# Interface chemistry of a minibinder designed against D-aminoacyl-tRNA deacylase

The target is a eukaryotic D-aminoacyl-tRNA deacylase, an enzyme that removes D-amino acids from mischarged tRNAs. The site combines a β-strand with neighbouring loops and helices.

Target sequence: MKAVVQRVVKASVCVGEEQVSSIGRGLCVLLGISAEDTQSDADYIINKILHLRLFDDENGRAWSKNVMDLDYEVLCVSQFTLQCILKGNKPDFHMAMPAELAEPFYNNILENMRSIYKPELIKDGKFGASMQVHIQNNGPVTIELISPSPTTDPRLTSKQEKQQQWKEKKRSKGPSESSRKSGQWHQREPNSSSGAEGDVSSEKEA

Starting minibinder, 73 residues: SSRSYRIRATFRDKDGDIVTLDLREVNGKWYVLDNGEWVEVTSADLKSDNKILREAAEFLIANGLLPPPEDAQ

Predicted starting complex, target first:
């Protein structure tokens, strides 16, 4: 399951010329349901929407308050196109949950959010309609969420040696402008040779 | 296969620059994408000279996804 969460000053949904819903301050959420999604995926996304600390506190400190702490609103919009796969420049949406299955799944997500938070503060678009979504982002702050899944991402299965090499390189390069270490500093050296490289991909399922 | 949580945060920092944090949790550890490489983020990175690591640590600690730093504050 995928969600795009935007922190807003206001947001609204129009179908044709009719405004079907609106919120003030809070979160606008575009939600893409996959054919393989389960209640576990929904629970993850719901938890993150409601509990991520995306708002400042009263002193202007960032990442301090969640949407519920401030009694702010949530506008959800079903957006199956978030389940896009590209075949060249042609989008493919075959991984999206079929609309007849997605609608009750989506409505259950809204009911769950309303149960956890406040029903009057969880707003919806119109499922399956052609919608105009008006968003005034506050920041900007945009969060993409992807629910847990098994992964075969080769970059994370690279050897611990490669991970060690990453840390060594980052730390030796990090303090470039730091304090005055009277070191051997070349002011015109264009690059340095480095032999660090990862190799094998690998994955392991649970 | 390892289980993976993904959060991508895009926001304007205090200097007006756009920051993108591409965050991944694998087996209880958090990583940020920095210059095409996945780098482990720890709470000590609040003091990193690398902005991406510093911003990632701040976000993750504030959200309770990493522990508070050890007395370094």
């Amino acid at each position: 399951m995928k969600a795009v969460v935007q922190r807003v000053v206001k947001a609204s949904v129009c179908v044709g010329e009719e405004q079907v819903s609106s919120i003030g301050r809070g979160l606008c959420v575009l939600l893409g349901i996959s054919a393989e999604d389960t209640q576990s995926d929904a629970d993850y996304i719901i938890n993150k929407i409601l509990h991520l600390r995306l708002f400042d506190d009263e002193n202007g400190r960032a990442w301090s308050k969640n949407v519920m702490d401030l009694d702010y609103e949530v506008l959800c919009v079903s957006q199956f196109t978030l389940q896009c796969i590209l075949k060249g420049n042609k989008p493919d949406f075959h991984m999206a949950m079929p609309a007849e299955l997605a609608e009750p799944f989506y409505n259950n997500i809204l009911e769950n959010m309303r149960s956890i938070y406040k029903p009057e503060l969880i707003k919806d678009g119109k499922f399956g309609a052609s919608m105009q979504v008006h968003i005034q982002n506050n920041g900007p702050v945009t969060i993409e969420l992807i629910s847990p899944s098994p992964t075969t991402d080769p970059r994370l299965t690279s050897k611990q040696e490669k991970q060690q090499q990453w840390k060594e390189k980052k730390r030796s390069k990090g303090p470039s402008e730091s304090s005055r270490k009277s070191g051997q500093w070349h002011q015109r050296e264009p690059n340095s040779s480095s032999g660090a490289e990862g190799d094998v991909s690998s994955e392991k399922e649970a | 296969s390892s289980r993976s949580y993904r959060i991508r945060a895009t926001f304007r920092d205090k200097d007006g620059d756009i920051v993108t944090l591409d965050l991944r949790e694998v087996n209880g550890k958090w990583y940020v994408l920095d210059n095409g490489e996945w780098v482990e983020v720890t709470s000590a990175d609040l003091k990193s000279d690398n902005k991406i690591l510093r911003e990632a640590a701040e976000f993750l600690i504030a959200n309770g996804l990493l522990p508070p730093p050890e007395d370094a504050q």

Nothing here is measured in an assay; all structures and binding effects are computed.

In the starting design, the binder's first strand forms backbone hydrogen bonds with target Pro140, Thr142, Glu144 and Ile146, while its second helix meets target Leu52, Arg53, Leu54 and Trp63. Each mutant is made by editing the best design so far and is compared with it.

## Ser1→Asp and Arg24→Met

Binder Ser1 has no stable target contact, and Arg24, on the second strand, grazes target Asp153. With aspartate and methionine in their places, predicted binding is about the same. Asp1 stays free and Met24 brushes target Leu156. Neither edit is kept.

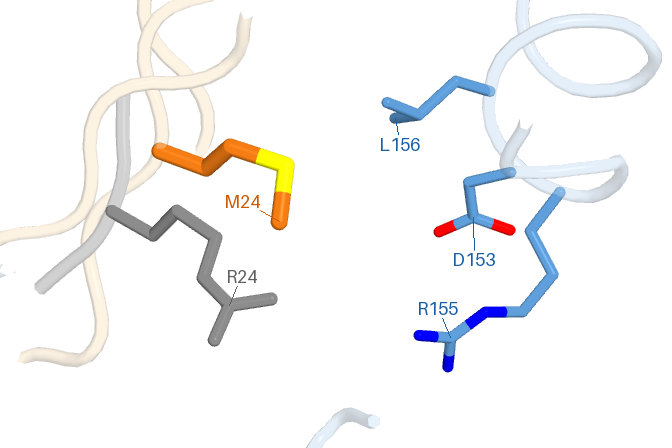
Arg24→Met near target Asp153, Arg155 and Leu156, with the old side chain gray, the new one orange and target residues blue. These views use one predicted model apiece and draw its polar contacts as dashes; some don't hold up in repeat predictions, and the text doesn't count them.

## Trp38→Phe and Val39→Ala

Both edits shrink side chains on the binder's fourth strand, where Trp38 rests on target Leu156 and Val39 lacks a lasting contact. The mutant comes out level in the prediction and is set aside. Both new residues skim target Trp185 in a shifted pose, suggesting that the original packing is dispensable.

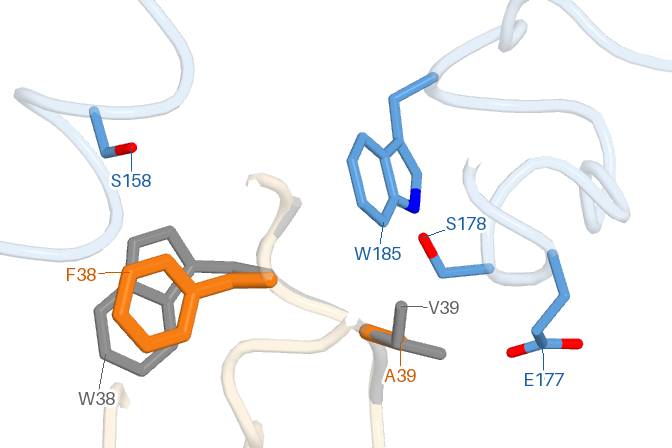
Trp38→Phe and Val39→Ala near target Ser158, Glu177, Ser178 and Trp185, with the old binder overlaid on the new pose.

## Asn27→Asp

This edit adds negative charge to a binder loop, at an asparagine with no regular target partner. Predicted binding hardly changes, and the starting design stands. Asp27 also finds no partner, which probably explains the indifference.

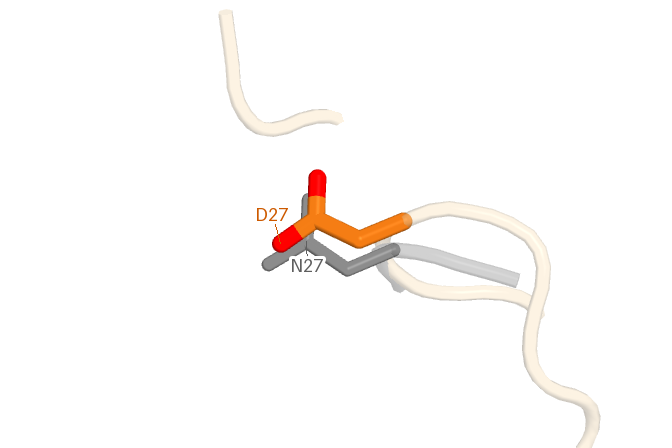
Asn27→Asp, with no target residue near enough to draw.

## Arg12→Ser and Asn63→Phe

Binder Arg12, on the first strand, lies against target Pro140 and pairs with its backbone. Binder Asn63, on the second helix, contacts target Leu52 and Arg53 and hydrogen-bonds to the latter's backbone. Replacing both is predicted to diminish binding greatly, and the mutant is discarded. No reliable pose emerges. Phenylalanine cannot supply the amide's hydrogen bond and serine offers less packing surface, so either edit could be responsible.

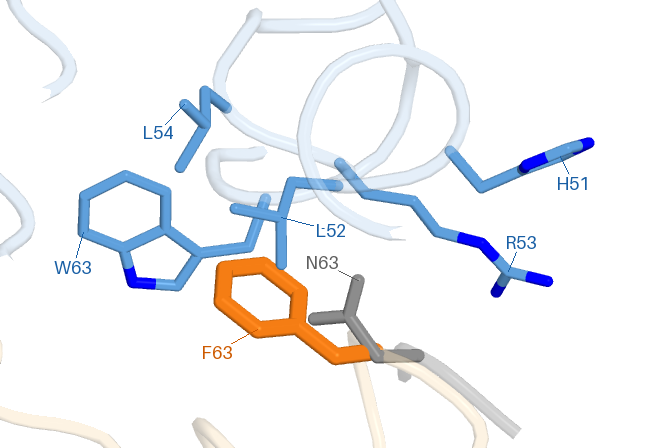
Asn63→Phe among target His51, Leu52, Arg53, Leu54 and Trp63.

## Asn35→Tyr

An aromatic ring replaces binder Asn35, a loop residue without a consistent target contact. The mutant comes out behind in the prediction and is dropped. The pose shifts and Tyr35 grazes target His186, which does not explain the loss.

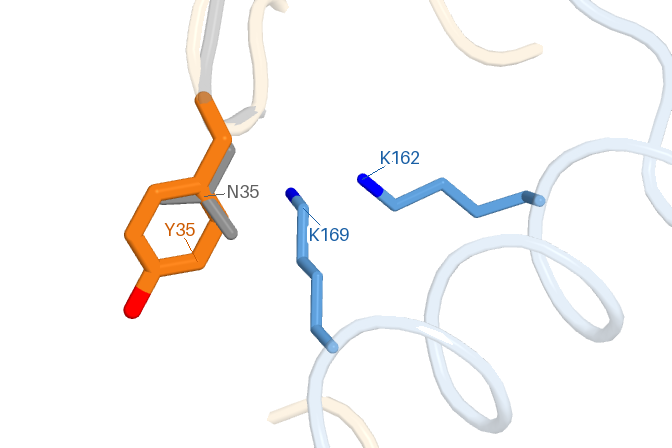
Asn35→Tyr near target Lys162 and Lys169, with the old binder overlaid on the new pose.

## Arg6→Gln

On the first strand, binder Arg6 both leans on target Ile146 and pairs with its backbone. Glutamine is predicted to boost binding, making this the best design so far. In a different pose, Gln6 keeps the backbone bond but loses the packing. A shorter, neutral side chain may let the strands settle together more easily, although no new contact demonstrates this.

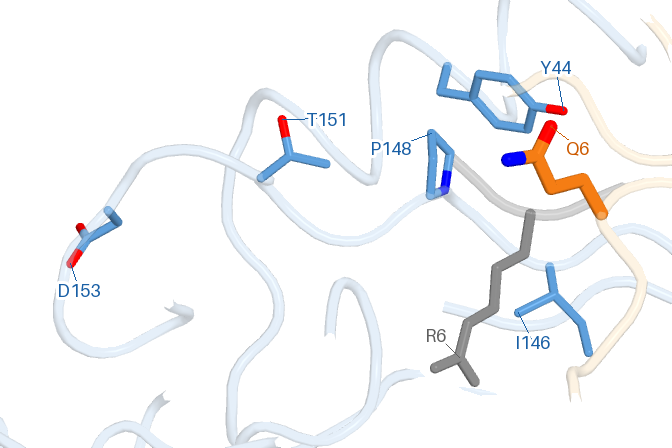
Arg6→Gln beside target Tyr44, Ile146 and Pro148.

## Phe11→Leu

Binder Phe11 extends from the first strand onto target Trp63. With leucine there, the mutant comes out far behind in the prediction, so phenylalanine stays. The mutant cannot be placed with confidence. Hydrophobicity alone seems insufficient: a branched side chain probably cannot reproduce the broad contact between aromatic rings.

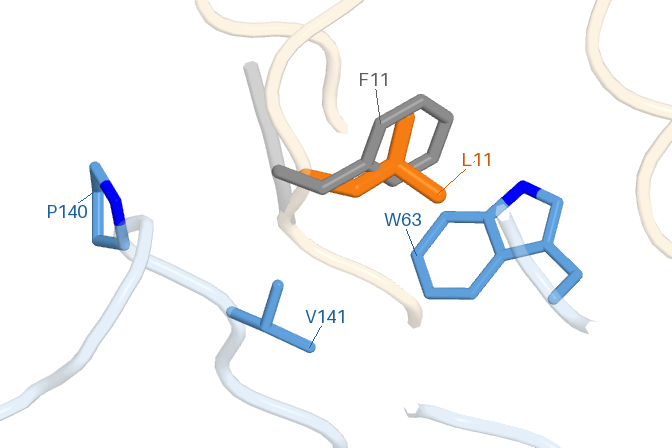
Phe11→Leu overlaid on the earlier pose, with target Trp63, Pro140 and Val141.

## Ala62→Gly

Binder Ala62, on the second helix, touches target Trp63 and hydrogen-bonds through its backbone to target Arg53. Removing its methyl group puts the mutant ahead in the prediction, and the edit is carried forward. Gly62 retains the hydrogen bond in a different pose, without the tryptophan contact. Glycine permits backbone angles unfavorable to alanine, which may help near the helix end.

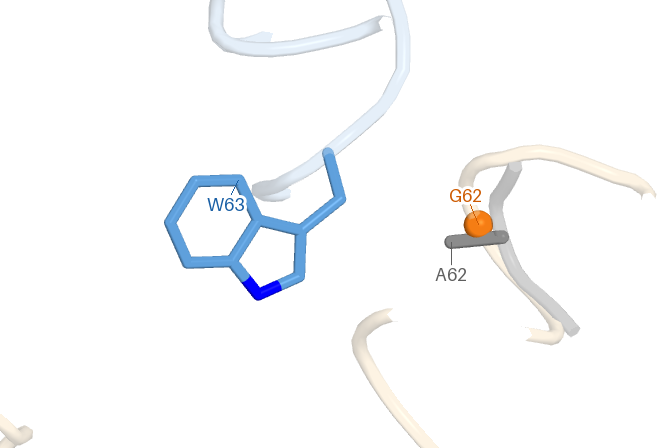
Ala62→Gly beside target Trp63.

## Lys29→Arg and Leu53→Met

Neither Lys29, on the binder's third strand, nor Leu53, on its second helix, engages the target steadily. These conservative edits leave predicted binding essentially unchanged and are not retained. Although the pose differs, both new residues remain outside the interface.

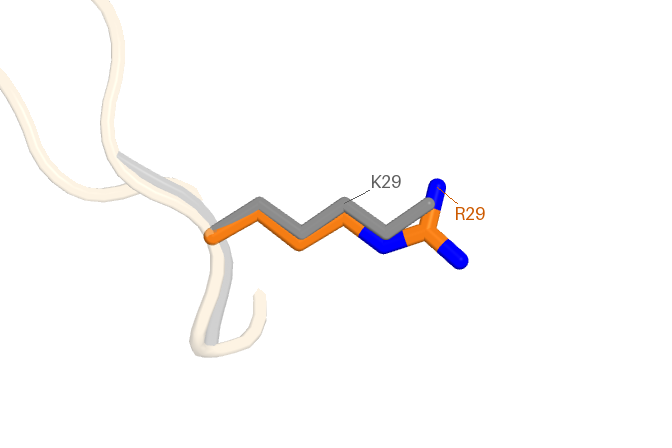
Lys29→Arg, with the old binder overlaid on the new pose and no target residue nearby.

## Phe11→Tyr and Asn63→Leu

Binder Phe11 now sits against target Trp63 and Val141, while binder Asn63 contacts target Arg53 and bonds to its backbone. Together the edits are predicted to diminish binding sharply, and both are rejected. Without a dependable pose, the cause is uncertain. Tyrosine may push a hydroxyl into a nonpolar patch, and leucine's side chain cannot hydrogen-bond.

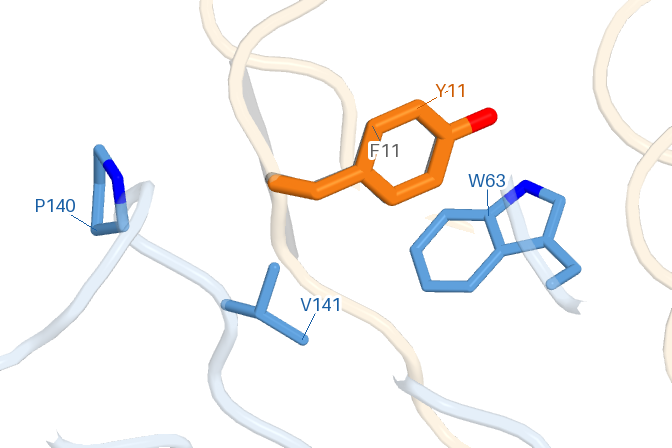
Phe11→Tyr overlaid on the earlier pose, with target Trp63, Pro140 and Val141.

## Ile7→Leu

Binder Ile7, on the first strand, rests against target Leu145. Its isomer comes out about even in the prediction, so isoleucine remains. Leu7 reaches target Leu52 and Ile143 as well as Leu145. This hydrophobic patch apparently accepts either shape, with no evident reward for the wider contact.

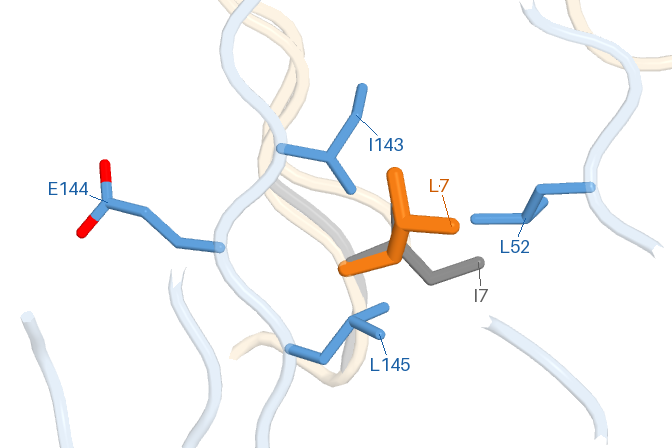
Ile7→Leu near target Leu52, Ile143 and Leu145, with the old binder overlaid on the new pose.

## Asn27→Asp alongside Gln6 and Gly62

The loop edit recurs in the updated binder, where Asn27 still lacks a stable target contact. Again the prediction barely moves, and the edit is left out. Asp27 brushes target Pro154 in a different pose, probably too lightly to matter.

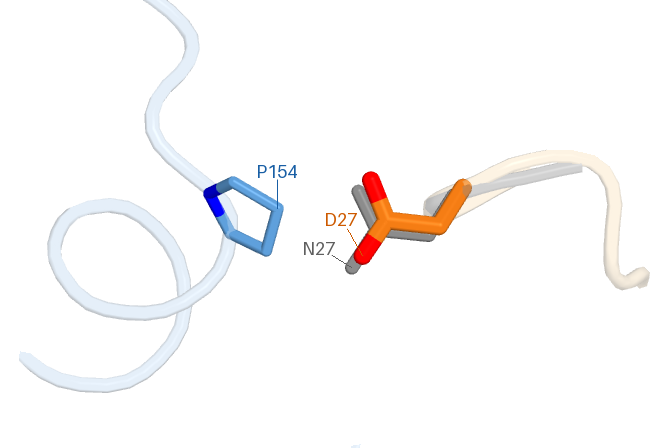
Asn27→Asp near target Pro154, with the old binder overlaid on the new pose.

## Glu40→Gln and Leu65→Met

Binder Glu40 lies on the fourth strand and Leu65 in the loop after the second helix, neither in sustained contact with the target. The pair is predicted to boost binding and joins the best design so far. Gln40 stays free, Met65 lightly touches target Lys48 and Leu52, and the shifted pose brings binder Tyr5 against target Glu144. Methionine's flexibility or the removal of a charge could aid this adjustment, but their effects cannot be separated.

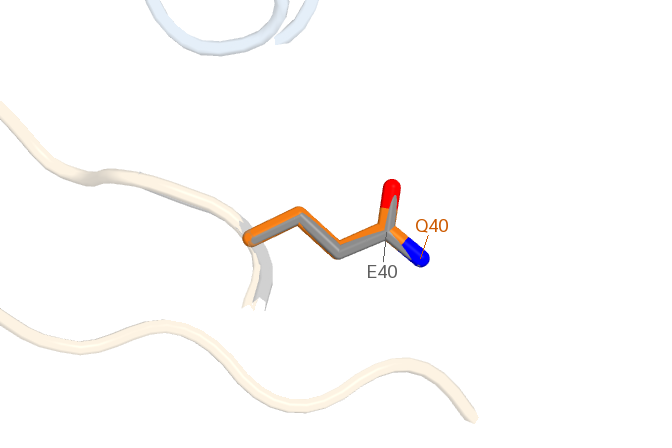
Glu40→Gln, with the old binder overlaid on the new pose and no target residue in range.

## Gln40→Trp

The binder's new Gln40, which has no firm target contact, becomes a bulky tryptophan. The prediction is roughly a tie, and glutamine is kept. Trp40 only skims target Glu168 and Arg171, presumably burying little of its ring.

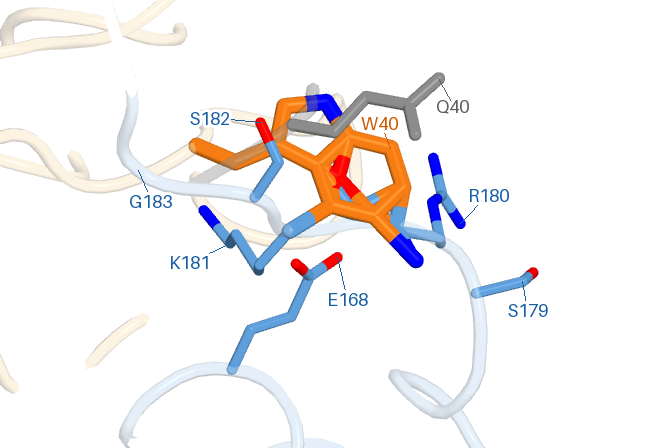
Gln40→Trp near target Glu168 and Ser179 through Gly183.

## Arg8→Lys

Binder Arg8, on the first strand, engages target Glu144 through backbone pairing, packing and a salt bridge. Lysine preserves the charge, yet the mutant comes out behind in the prediction and is not adopted. Lys8 keeps the pairing and packing but loses the salt bridge. Binder Tyr5 also leaves target Glu144 and Ile146 for Tyr44 and Pro148, giving up its hydrogen bond to the glutamate. Arginine's longer reach and forked guanidinium group likely help organize this cluster.

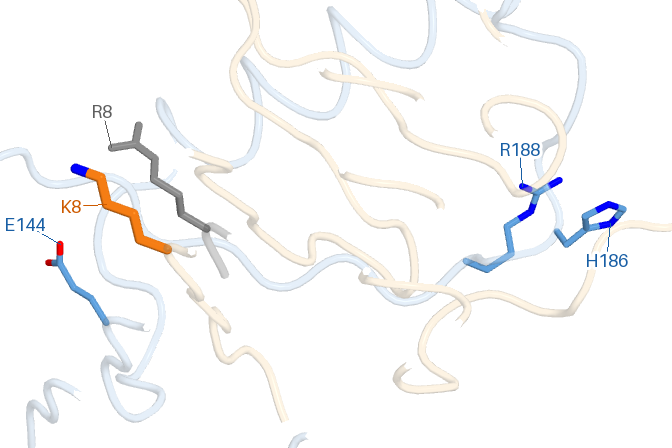
Arg8→Lys with target Glu144, His186 and Arg188.

## Trp38→His and Gly62→Glu

Binder Trp38 now grazes target Gln164 and Glu168, and the backbone of binder Gly62 bonds to target Arg53. The prediction puts this mutant far behind, and it is abandoned. In a different pose, His38 lies on target Trp185, while Glu62 keeps the backbone bond, contacts target Trp63 and forms a salt bridge with target Arg61. These added contacts do not account for the loss. Glutamate may constrain the helix end, but the histidine could also contribute.

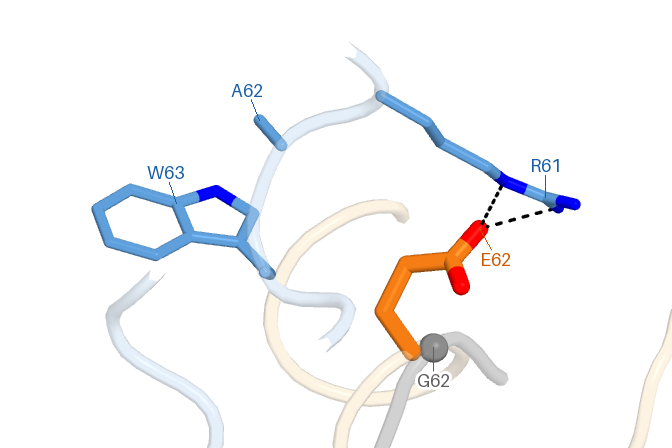
Gly62→Glu beside the target's Arg61, Ala62 and Trp63.

## Ser2→Gln and Glu58→Asn

Ser2, in the binder's N-terminal loop, has no persistent target partner, and Glu58, on its second helix, brushes target Trp63. Predicted binding holds steady, and neither edit goes forward. Despite a different pose, Gln2 remains free and Asn58 makes the same faint contact, suggesting that both positions are peripheral.

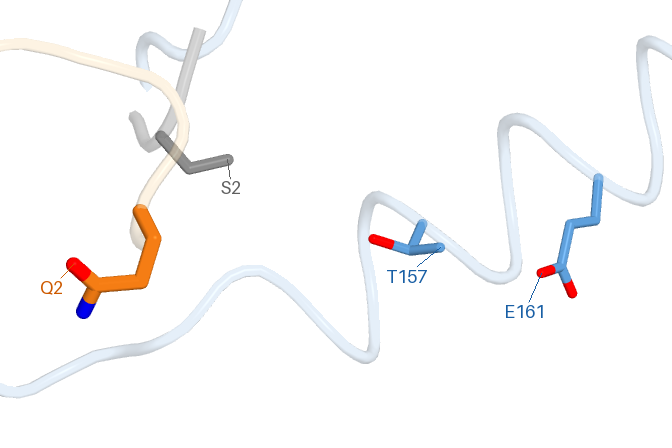
Ser2→Gln near target Thr157 and Glu161.

## Arg12→Gln

Binder Arg12 still rests on target Pro140 and pairs with its backbone. Glutamine comes out level in the prediction, so arginine stays. Gln12 preserves both interactions, implying that positive charge is unnecessary here.

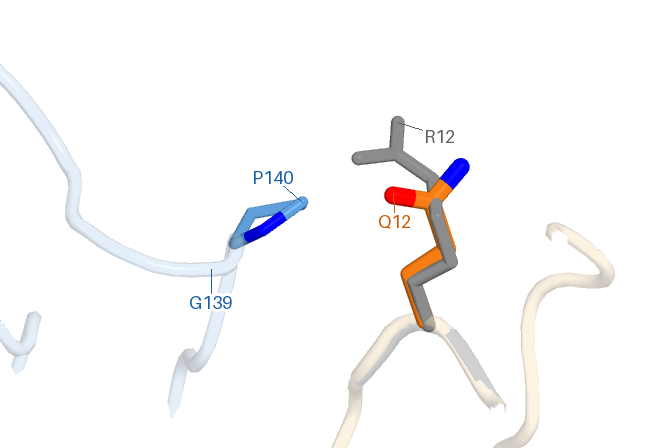
Arg12→Gln near target Gly139 and Pro140, with the old binder overlaid on the new pose.

## The design with Arg6→Gln, Glu40→Gln, Ala62→Gly and Leu65→Met

The best design overall carries these four edits. It comes out far ahead of the start in the prediction, with a confidently modelled interface.

Final sequence: SSRSYQIRATFRDKDGDIVTLDLREVNGKWYVLDNGEWVQVTSADLKSDNKILREAAEFLIGNGMLPPPEDAQ

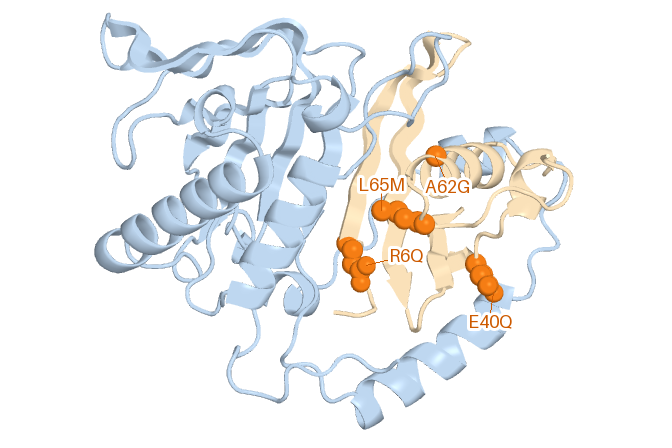
The final complex, with the target pale blue, the binder pale orange and side chains that differ from the start as orange spheres.

## What the predictions favor

The predictions favor a binder strand whose positions 6, 8, 10 and 12 pair with the backbone of target Ile146, Glu144, Thr142 and Pro140, respectively. Glutamine is preferred to arginine at 6, whereas either serves at 12. Position 8 favors arginine, which engages target Glu144 alongside binder Tyr5. Position 7 accepts isoleucine or leucine against target Leu145, and position 11 favors phenylalanine against target Trp63 and Val141.

On the second helix, binder Phe59 covers target Leu54 and Trp63, while glycine at 62 and asparagine at 63 hydrogen-bond to target Arg53. Binder Val26 and Tyr31 meet target Glu161 and Gln165, although they, like Phe59, are untested by edits.

The predictions argue against leucine at binder position 11, lysine at 8 and, for unclear reasons, tyrosine at 35. Hydrophobic replacements at 63, tyrosine at 11 and glutamate at 62 are also suspect, though that evidence comes only from paired edits. Extra contacts alone are a poor guide to predicted binding: the favored designs preserve the paired strand, the salt bridge to target Glu144 and the aromatic packing around target Trp63.